Minibinder design against a DUF4298 domain-containing protein from Chloroflexota

Target sequence: MLKVQIKEEYADILDPLQESVDEALHRYALEKVQTRILELEQRAQDWEERYGCSYDLFAYRTATDEEYVKQLDASAATQQWEGDLISWEFDTEALREWRRHLQKLLIK

Starting binder: MSIYERLKERVDRMIEANPFFEDVRRDFERIFERYDDAREVYEALQRLIRDERDRSDDRDERRLFEVLARQVAAAYERLLRQ

Here is the predicted structure of the unmutated complex.
């Protein structure tokens, strides 16, 4: 249990106080989580459009397919693919984490 | 090009793509200056990345270094297969 102090001026507005604070925090946390998920989903969609495949397939092909890597290296549009892979993997892992946060907020 | 030179090219591309890694660029350069063997460079890169990850108290920064370590490993393994 975390404890925080709140200004007394809110007590008359947020009556009953405990339930009102809990509802406000839940709503705000839900809003933040949903906003972050939408941002990450947009970035994931942008990656899929750029490379024409899912993250899992892109990571697999770049790790195992030398000819695919040569094609990526040969094009100015995709020669930065190694850096993009780092960003895409980060986005993919972050999205999974934030979806878990959403699940926790919605379950109970 | 040698495995060493190819590894340097790959790492440079990884660092260029994410502005966060600009702070560690010089440390990476020092590793490539210190060693001329691909395996020694690879092992030194992994130690540096681990040390930077462990020093960071920011979750996103830690995740970025974890991803970097995996991609450096994948790039090195690809070069060894060529």
């Amino acid at each position: 249990m975390l404890k925080v102090q709140i200004k007394e001026e809110y007590a008359d507005i947020l009556d009953p106080l405990q339930e009102s604070v809990d509802e406000a925090l839940h709503r705000y946390a839900l809003e933040k989580v949903q906003t972050r998920i939408l941002e990450l989903e947009q970035r994931a969609q942008d990656w899929e459009e750029r490379y024409g495949c899912s993250y899992d397939l892109f990571a697999y092909r770049t790790a195992t397919d030398e000819e695919y890597v040569k094609q990526l290296d040969a094009s100015a549009a995709t020669q930065q693919w190694e850096g993009d892979l780092i960003s895409w993997e980060f986005d993919t892992e972050a999205l999974r984490e934030w979806r878990r946060h959403l699940q926790k907020l919605l379950i109970k | 090009m040698s495995i060493y030179e190819r590894l340097k090219e790959r790492v440079d591309r990884m660092i260029e793509a994410n502005p966060f890694f600009e702070d560690v660029r010089r440390d990476f350069e020092r590793i490539f200056e210190r060693y001329d063997d691909a395996r020694e460079v690879y092992e030194a890169l992994q130690r540096l990345i681990r040390d930077e990850r462990d020093r960071s108290d920011d979750r996103d920064e830690r995740r970025l270094f974890e991803v970097l370590a995996r991609q450096v490993a994948a790039a090195y393994e690809r070069l060894l297969r060529q």

None of these binders was made or assayed, so all structures and binding effects are predictions.

1. R13→S + R63→Y + R70→Q was applied to the starting binder, the first reference. R13, in helix 1, formed a salt bridge with target D73. In helix 4, R63 lay against target F90 and paired with E97, while R70 paired with target E89 and E93. The predicted effect was negative. No reliable pose emerged, plausibly because so much positive charge had been removed opposite an acidic surface.

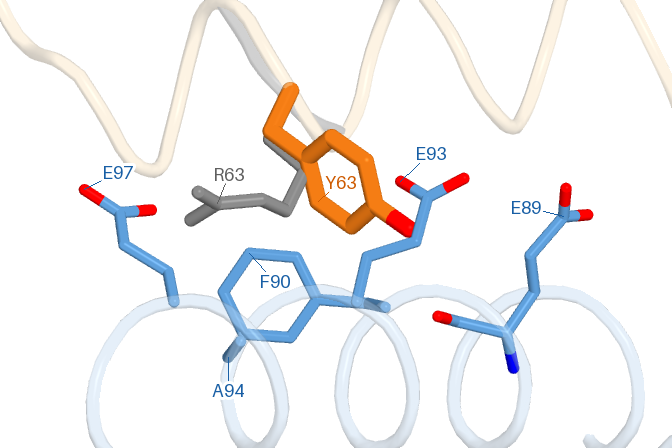
R63→Y on the reference pose near target F90, E93 and E97, with the old side chain gray, the new one orange and target residues blue. Dashes in these pictures mark polar contacts in a single prediction; the text goes by what most predictions agree on, which may be fewer bonds.

2. Y4→Q + F21→W + R70→K. Y4 in helix 1 had no stable target contact, F21 in helix 2 rested on target I86, and R70 paired with target E89 and E93. The combination was computed to be favorable and became the reference. K70 kept only the E89 bridge, Q4 and W21 made no lasting contact, and binder R78 lost target T62 and A63. These contacts did not explain the gain.

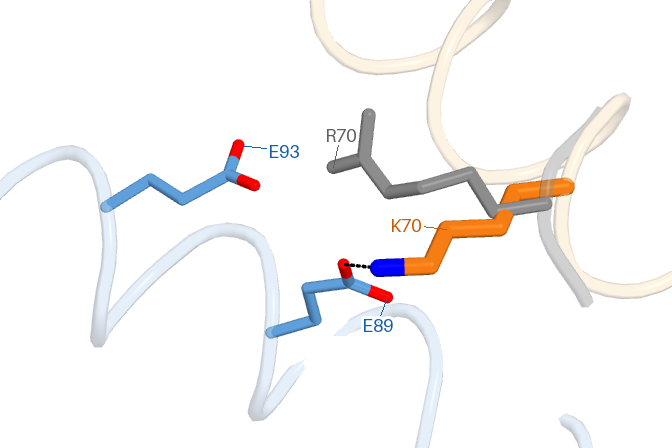
R70→K beside target E89 and E93.

3. E29→Q + R39→E + A75→S. E29 (helix 2) and R39 (helix 3) did not engage the target, and A75 (helix 4) grazed target E82. The predicted effect was positive, and all three edits were carried forward. S75 hydrogen-bonded to E82, although binder R13 lost target D73 and binder R81 lost its backbone bond to target A63. A small hydroxyl suits a nearby carboxylate, but its contribution was not isolated.

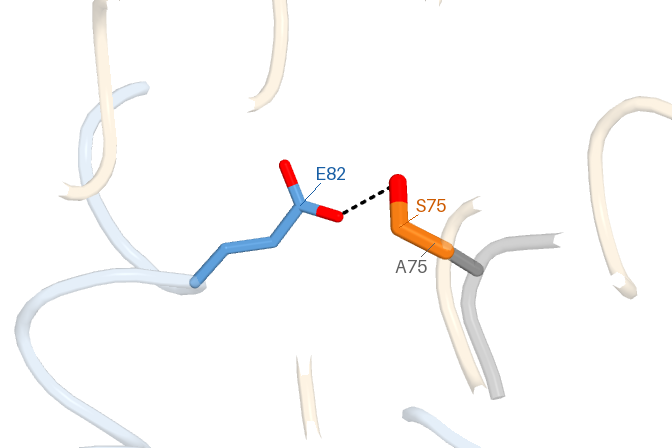
A75→S beside target E82.

4. A17→N + R63→N. A17 in helix 1 sat against target G83, and R63 now paired with target E93 and E97 while covering F90. This pair was computed to be unfavorable. N17 only brushed target Q80, and N63 kept F90 without the salt bridges. Binder R13 regained target D73, but S75 lost its hydrogen bond. Asparagine's short, neutral side chain probably could not stand in for arginine.

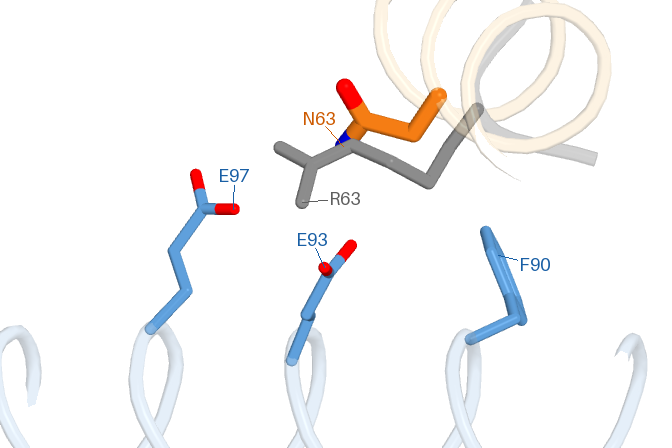
R63→N near target F90, E93 and E97.

5. R59→P + R63→L changed two helix 4 arginines that paired with target E97, with R63 also reaching E93 and F90. The predicted effect was negative. The binder adopted another pose, with L63 against target R27, L30 and E31, and P59 just reaching R27. Lost charge pairing, or proline's disturbance of the helix, may have undermined the original placement.

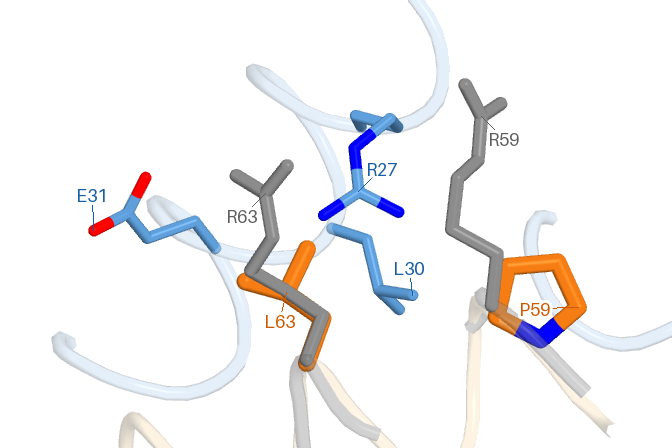
R63→L and R59→P near target R27, L30 and E31, with the binders superposed.

6. D60→N + R63→Q + L64→F altered the helix 4 cluster around target F90, including the arginine paired with E93 and E97. The variant was computed to be strongly unfavorable and had no dependable pose. Glutamine gave up the charge, and phenylalanine may have crowded F90.

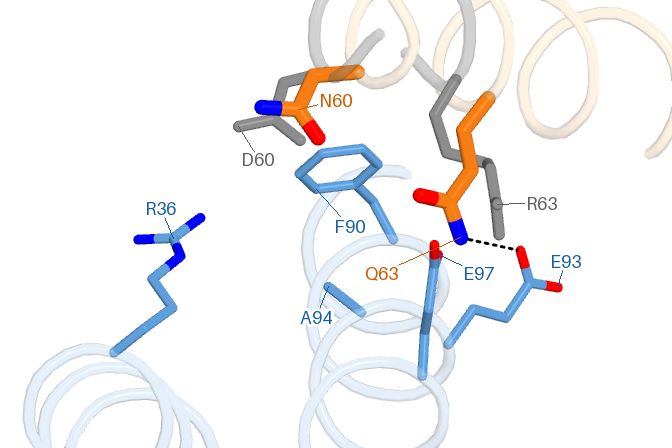
R63→Q and D60→N near target F90, E93 and E97.

7. M14→L + N18→D + Q82→K. M14 in helix 1 leaned on target E82 and I86, loop residue N18 grazed target S87, and the binder's terminal Q82 had no stable partner. The predicted effect was strongly negative, and the binder could not be placed with confidence. Branched leucine may have fitted less well than flexible methionine, and D18 added an acid near an acidic surface.

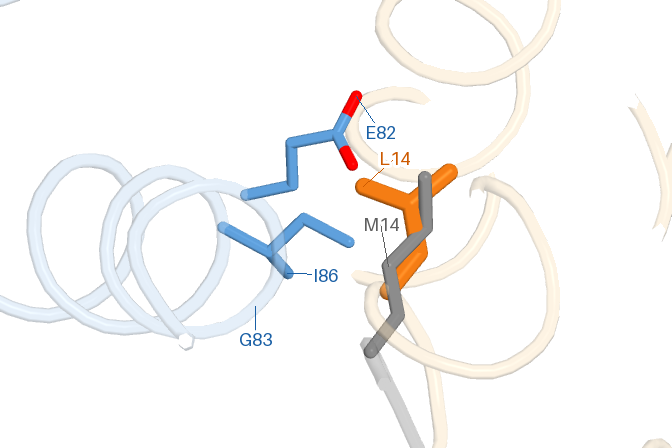
M14→L near target E82, G83 and I86.

8. A17→E + D60→T + R63→I. A17 contacted target G83, while D60 and R63 met target F90, with R63 also bridging to E93 and E97. Computed to be strongly unfavorable, this variant gave no trustworthy pose. Glutamate likely suited the close approach to G83 poorly, and threonine and isoleucine are β-branched residues that tend to weaken helices.

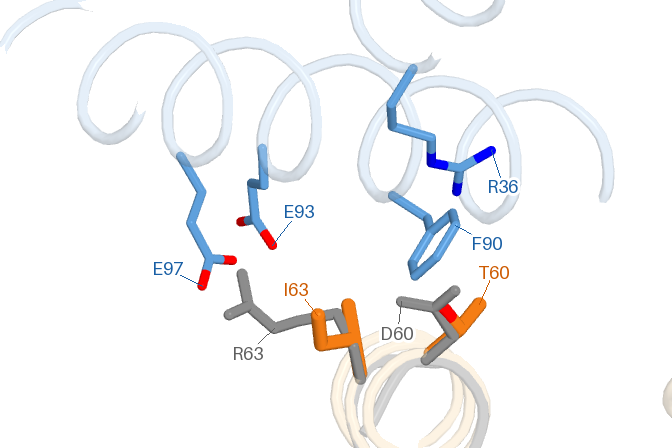
R63→I and D60→T on the reference pose near target F90, E93 and E97.

9. E16→D + Q71→F + R78→E. E16 in helix 1 brushed target Q80. In helix 4, Q71 lay on target L85 and I86, and R78 lay on target W81 while pairing with E82. The predicted effect was strongly negative, with no clear pose. Reversing the charge at 78 probably turned attraction to E82 into repulsion.

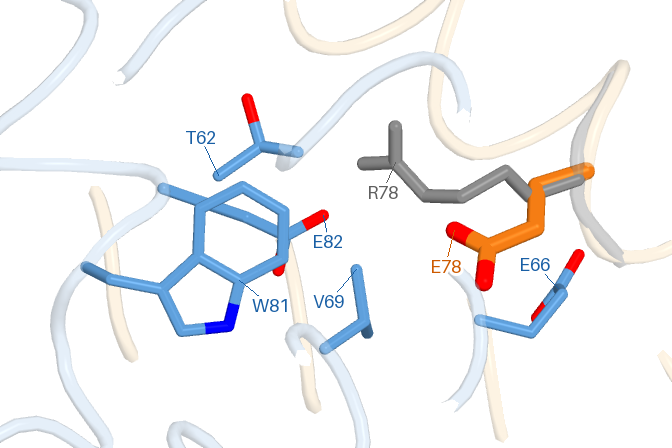
R78→E on the reference pose near target E66, W81 and E82.

10. R10→I + R63→Y + R81→S. R10 in helix 1 bridged target D73 and E82, R63 engaged target F90, E93 and E97, and R81 in helix 4 grazed target A63. Together the edits were computed to be strongly unfavorable. The pose was uncertain, plausibly because charge pairing was removed at both ends of the site.

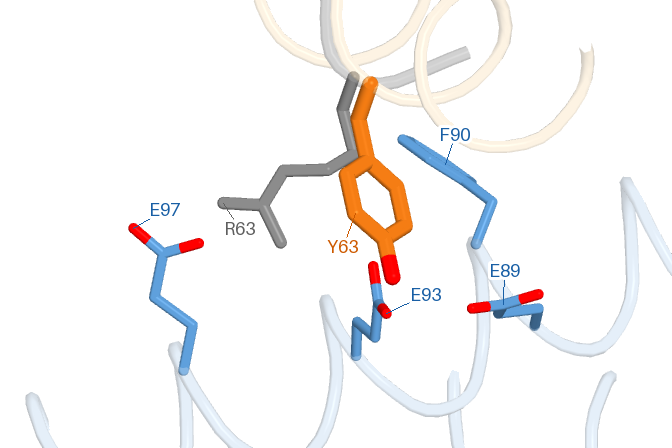
R63→Y on the reference pose near target F90, E93 and E97.

11. A17→S + K70→A + Q82→L. A17 rested on target G83, K70 lay along and paired with target E89, and binder Q82 had no lasting contact. Here the predicted effect was negative. S17 only skimmed G83, while A70 and L82 found no stable partners. Losing the E89 bridge and the close fit at G83 could each have contributed.

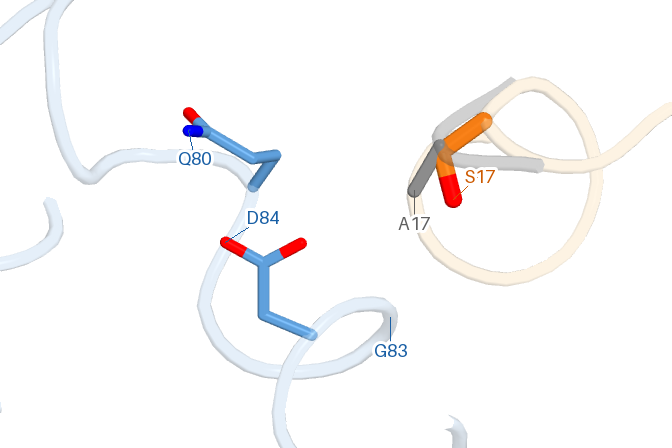
A17→S near target Q80, G83 and D84.

12. M14→E + E16→D + K70→Y. M14 contacted target E82 and I86, E16 grazed target Q80, and K70 paired with target E89. The set was computed to be strongly unfavorable and yielded no reliable pose. It likely placed an acid against E82 while removing the positive partner of E89.

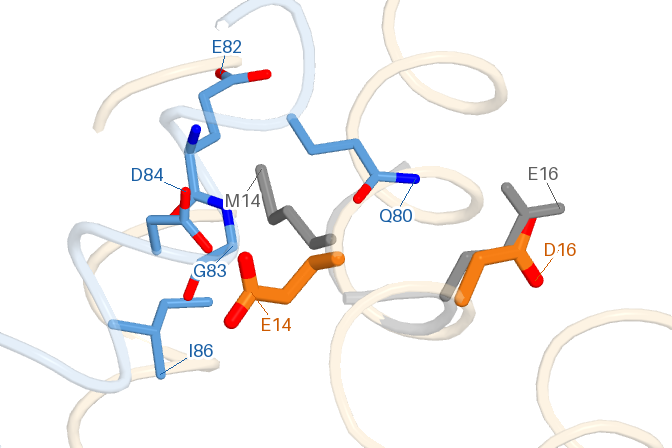
M14→E and E16→D on the reference pose near target Q80, E82 and I86.

13. R63→L + Q71→T + S75→L changed helix 4 where R63 met target F90, E93 and E97, Q71 met target L85 and I86, and S75 bonded to target E82. The predicted effect was negative. The binder moved, putting L63 on target R27, L30 and E31, T71 on L38 and L75 near Q42. Variant 5 had placed L63 the same way, suggesting that leucine there encouraged a competing pose.

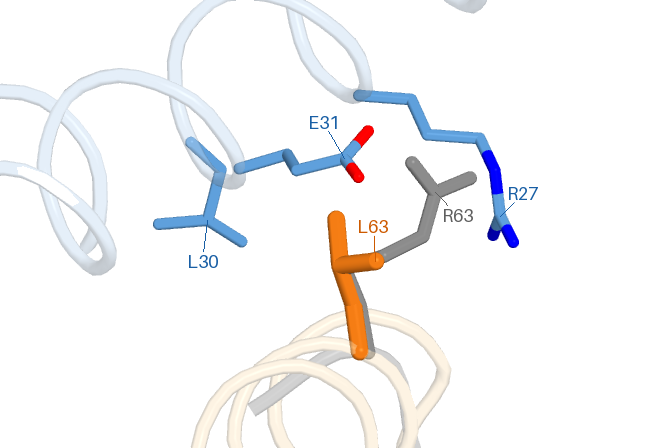
R63→L near target R27, L30 and E31, with the binders superposed.

14. E16→D + V67→L. E16 brushed target Q80, and V67 in helix 4 sat against target I86 and E89. This pair was computed to be strongly favorable and became the reference. L67 lay against E89 and F90, while D16 had no stable contact. Binder R13, M14 and A17 gained target Q79, G83 and Q80, respectively, although M14 lost I86, R63 lost E97 and K70 lay less closely along E89. Leucine's longer reach and better helix propensity offered a likely explanation, but it was not tried without D16.

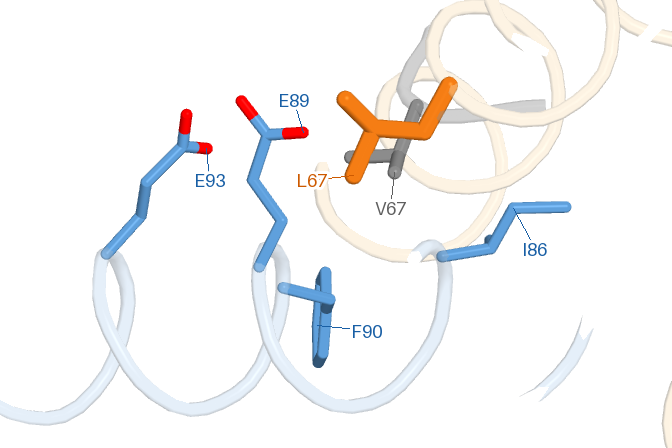
V67→L near target I86, E89, F90 and E93.

15. N18→H + L67→F + L68→Q. N18 now hydrogen-bonded to target S87, L67 contacted target E89 and F90, and L68 in helix 4 rested on target I86. The predicted effect was strongly negative. H18 kept S87 and added target G83, F67 extended to I86 and E93, and Q68 stayed on I86. Binder R13, M14 and W21 also gained contacts, but R63 lost its bridge to target E93 and Q71 its hydrogen bond to target E82. Broader contact may not have offset those losses and a polar side chain against I86.

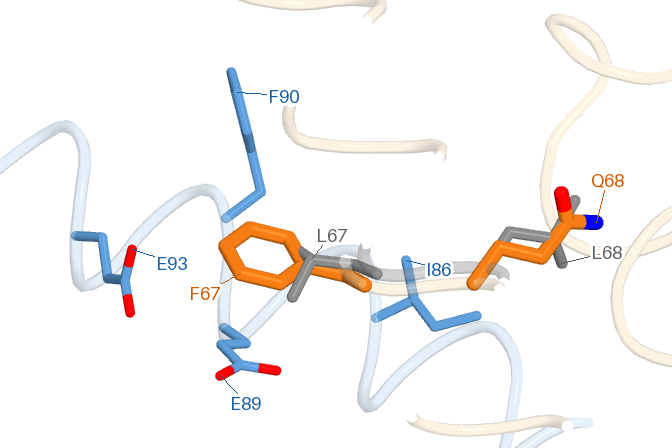
L67→F and L68→Q near target I86, E89, F90 and E93.

16. R63→Q + L67→Y + R78→L. R63 engaged target F90 and E93, L67 met target E89 and F90, and R78 held target W81, E82 and the T62 backbone. The result was computed to be strongly unfavorable, without a credible pose. Helix 4 lost salt bridges at both ends, and tyrosine may have been too bulky between them.

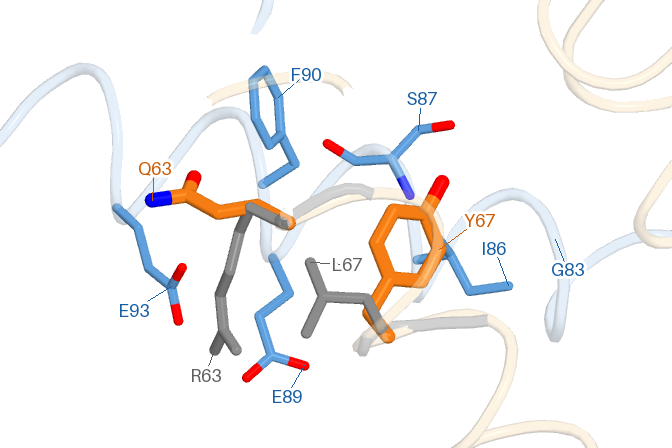
L67→Y and R63→Q on the reference pose near target I86, E89, F90 and E93.

17. D60→Y + R63→F + R81→K. D60 and R63 flanked target F90, R63 also paired with E93, and R81 grazed target E66. For this set the predicted effect was strongly negative, and placement was uncertain. The aromatic rings may have crowded F90, and neither could replace the salt bridge.

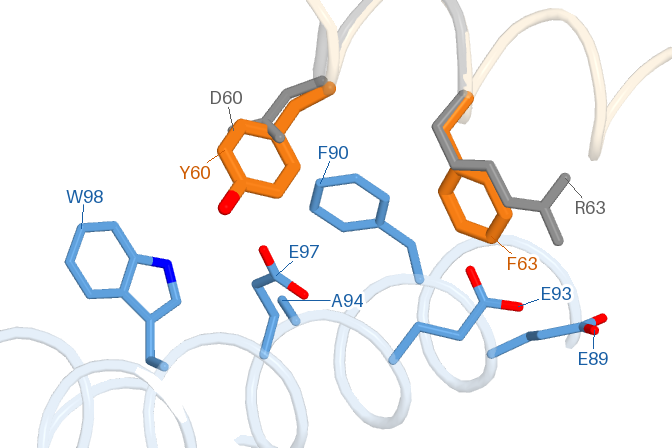
R63→F and D60→Y on the reference pose near target F90, E93 and E97.

18. R10→F + N18→Y. R10 paired with target D73 and E82, and N18 hydrogen-bonded to target S87. The edits were computed to be strongly unfavorable and left no dependable pose. Phenylalanine could not pair with the acids, and tyrosine was probably too large beside S87.

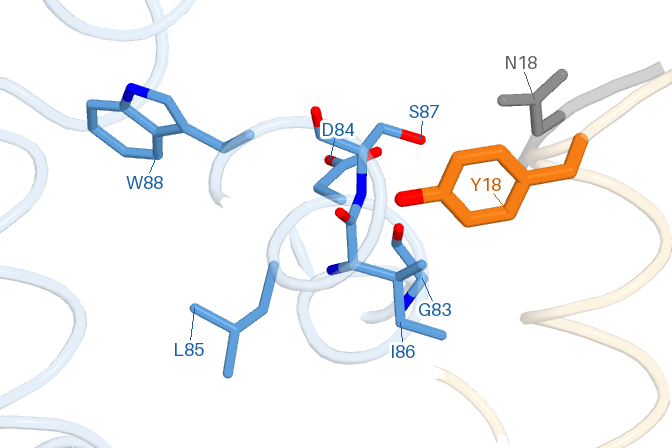
N18→Y on the reference pose near target G83, I86 and S87.

Variant 14 was the best design, with a confidently modelled interface and a large predicted improvement over the start. It carried Y4→Q + E16→D + F21→W + E29→Q + R39→E + V67→L + R70→K + A75→S.

Final binder: MSIQERLKERVDRMIDANPFWEDVRRDFQRIFERYDDAEEVYEALQRLIRDERDRSDDRDERRLFELLAKQVAASYERLLRQ

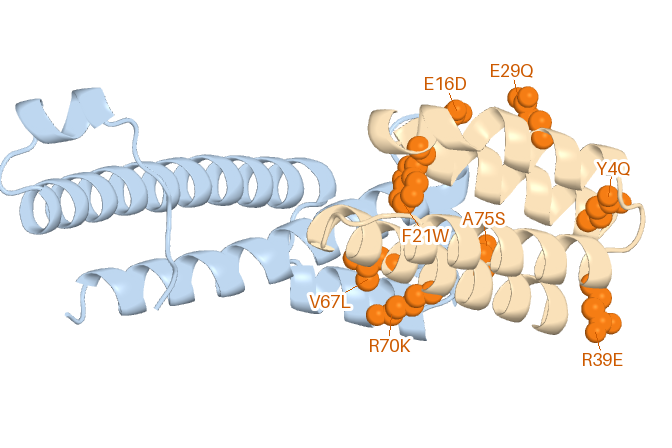
The final complex, with the target pale blue, the binder pale orange and side chains that differ from the start shown as orange spheres.

The predictions favored a binder that used helices 1 and 4 to cover target I86 and F90 and pair with the surrounding acids, though edits were always tried in groups. The preferred positive residues were binder R10 for target D73 and E82, R78 for E82 beside W81, K70 for E89, R63 for E93 and R59 for E97. Nonpolar contact was best supplied by binder L64 and L67 at target F90, L68 at I86, and M14 and small A17 at G83. Among polar residues, the predictions favored binder N18 for target S87, and Q71 and S75 for target E82. They disfavored variants that replaced R10, R63 or R78, removed the charge at 70, put acids opposite target E82, or added aromatic bulk around target F90 or S87.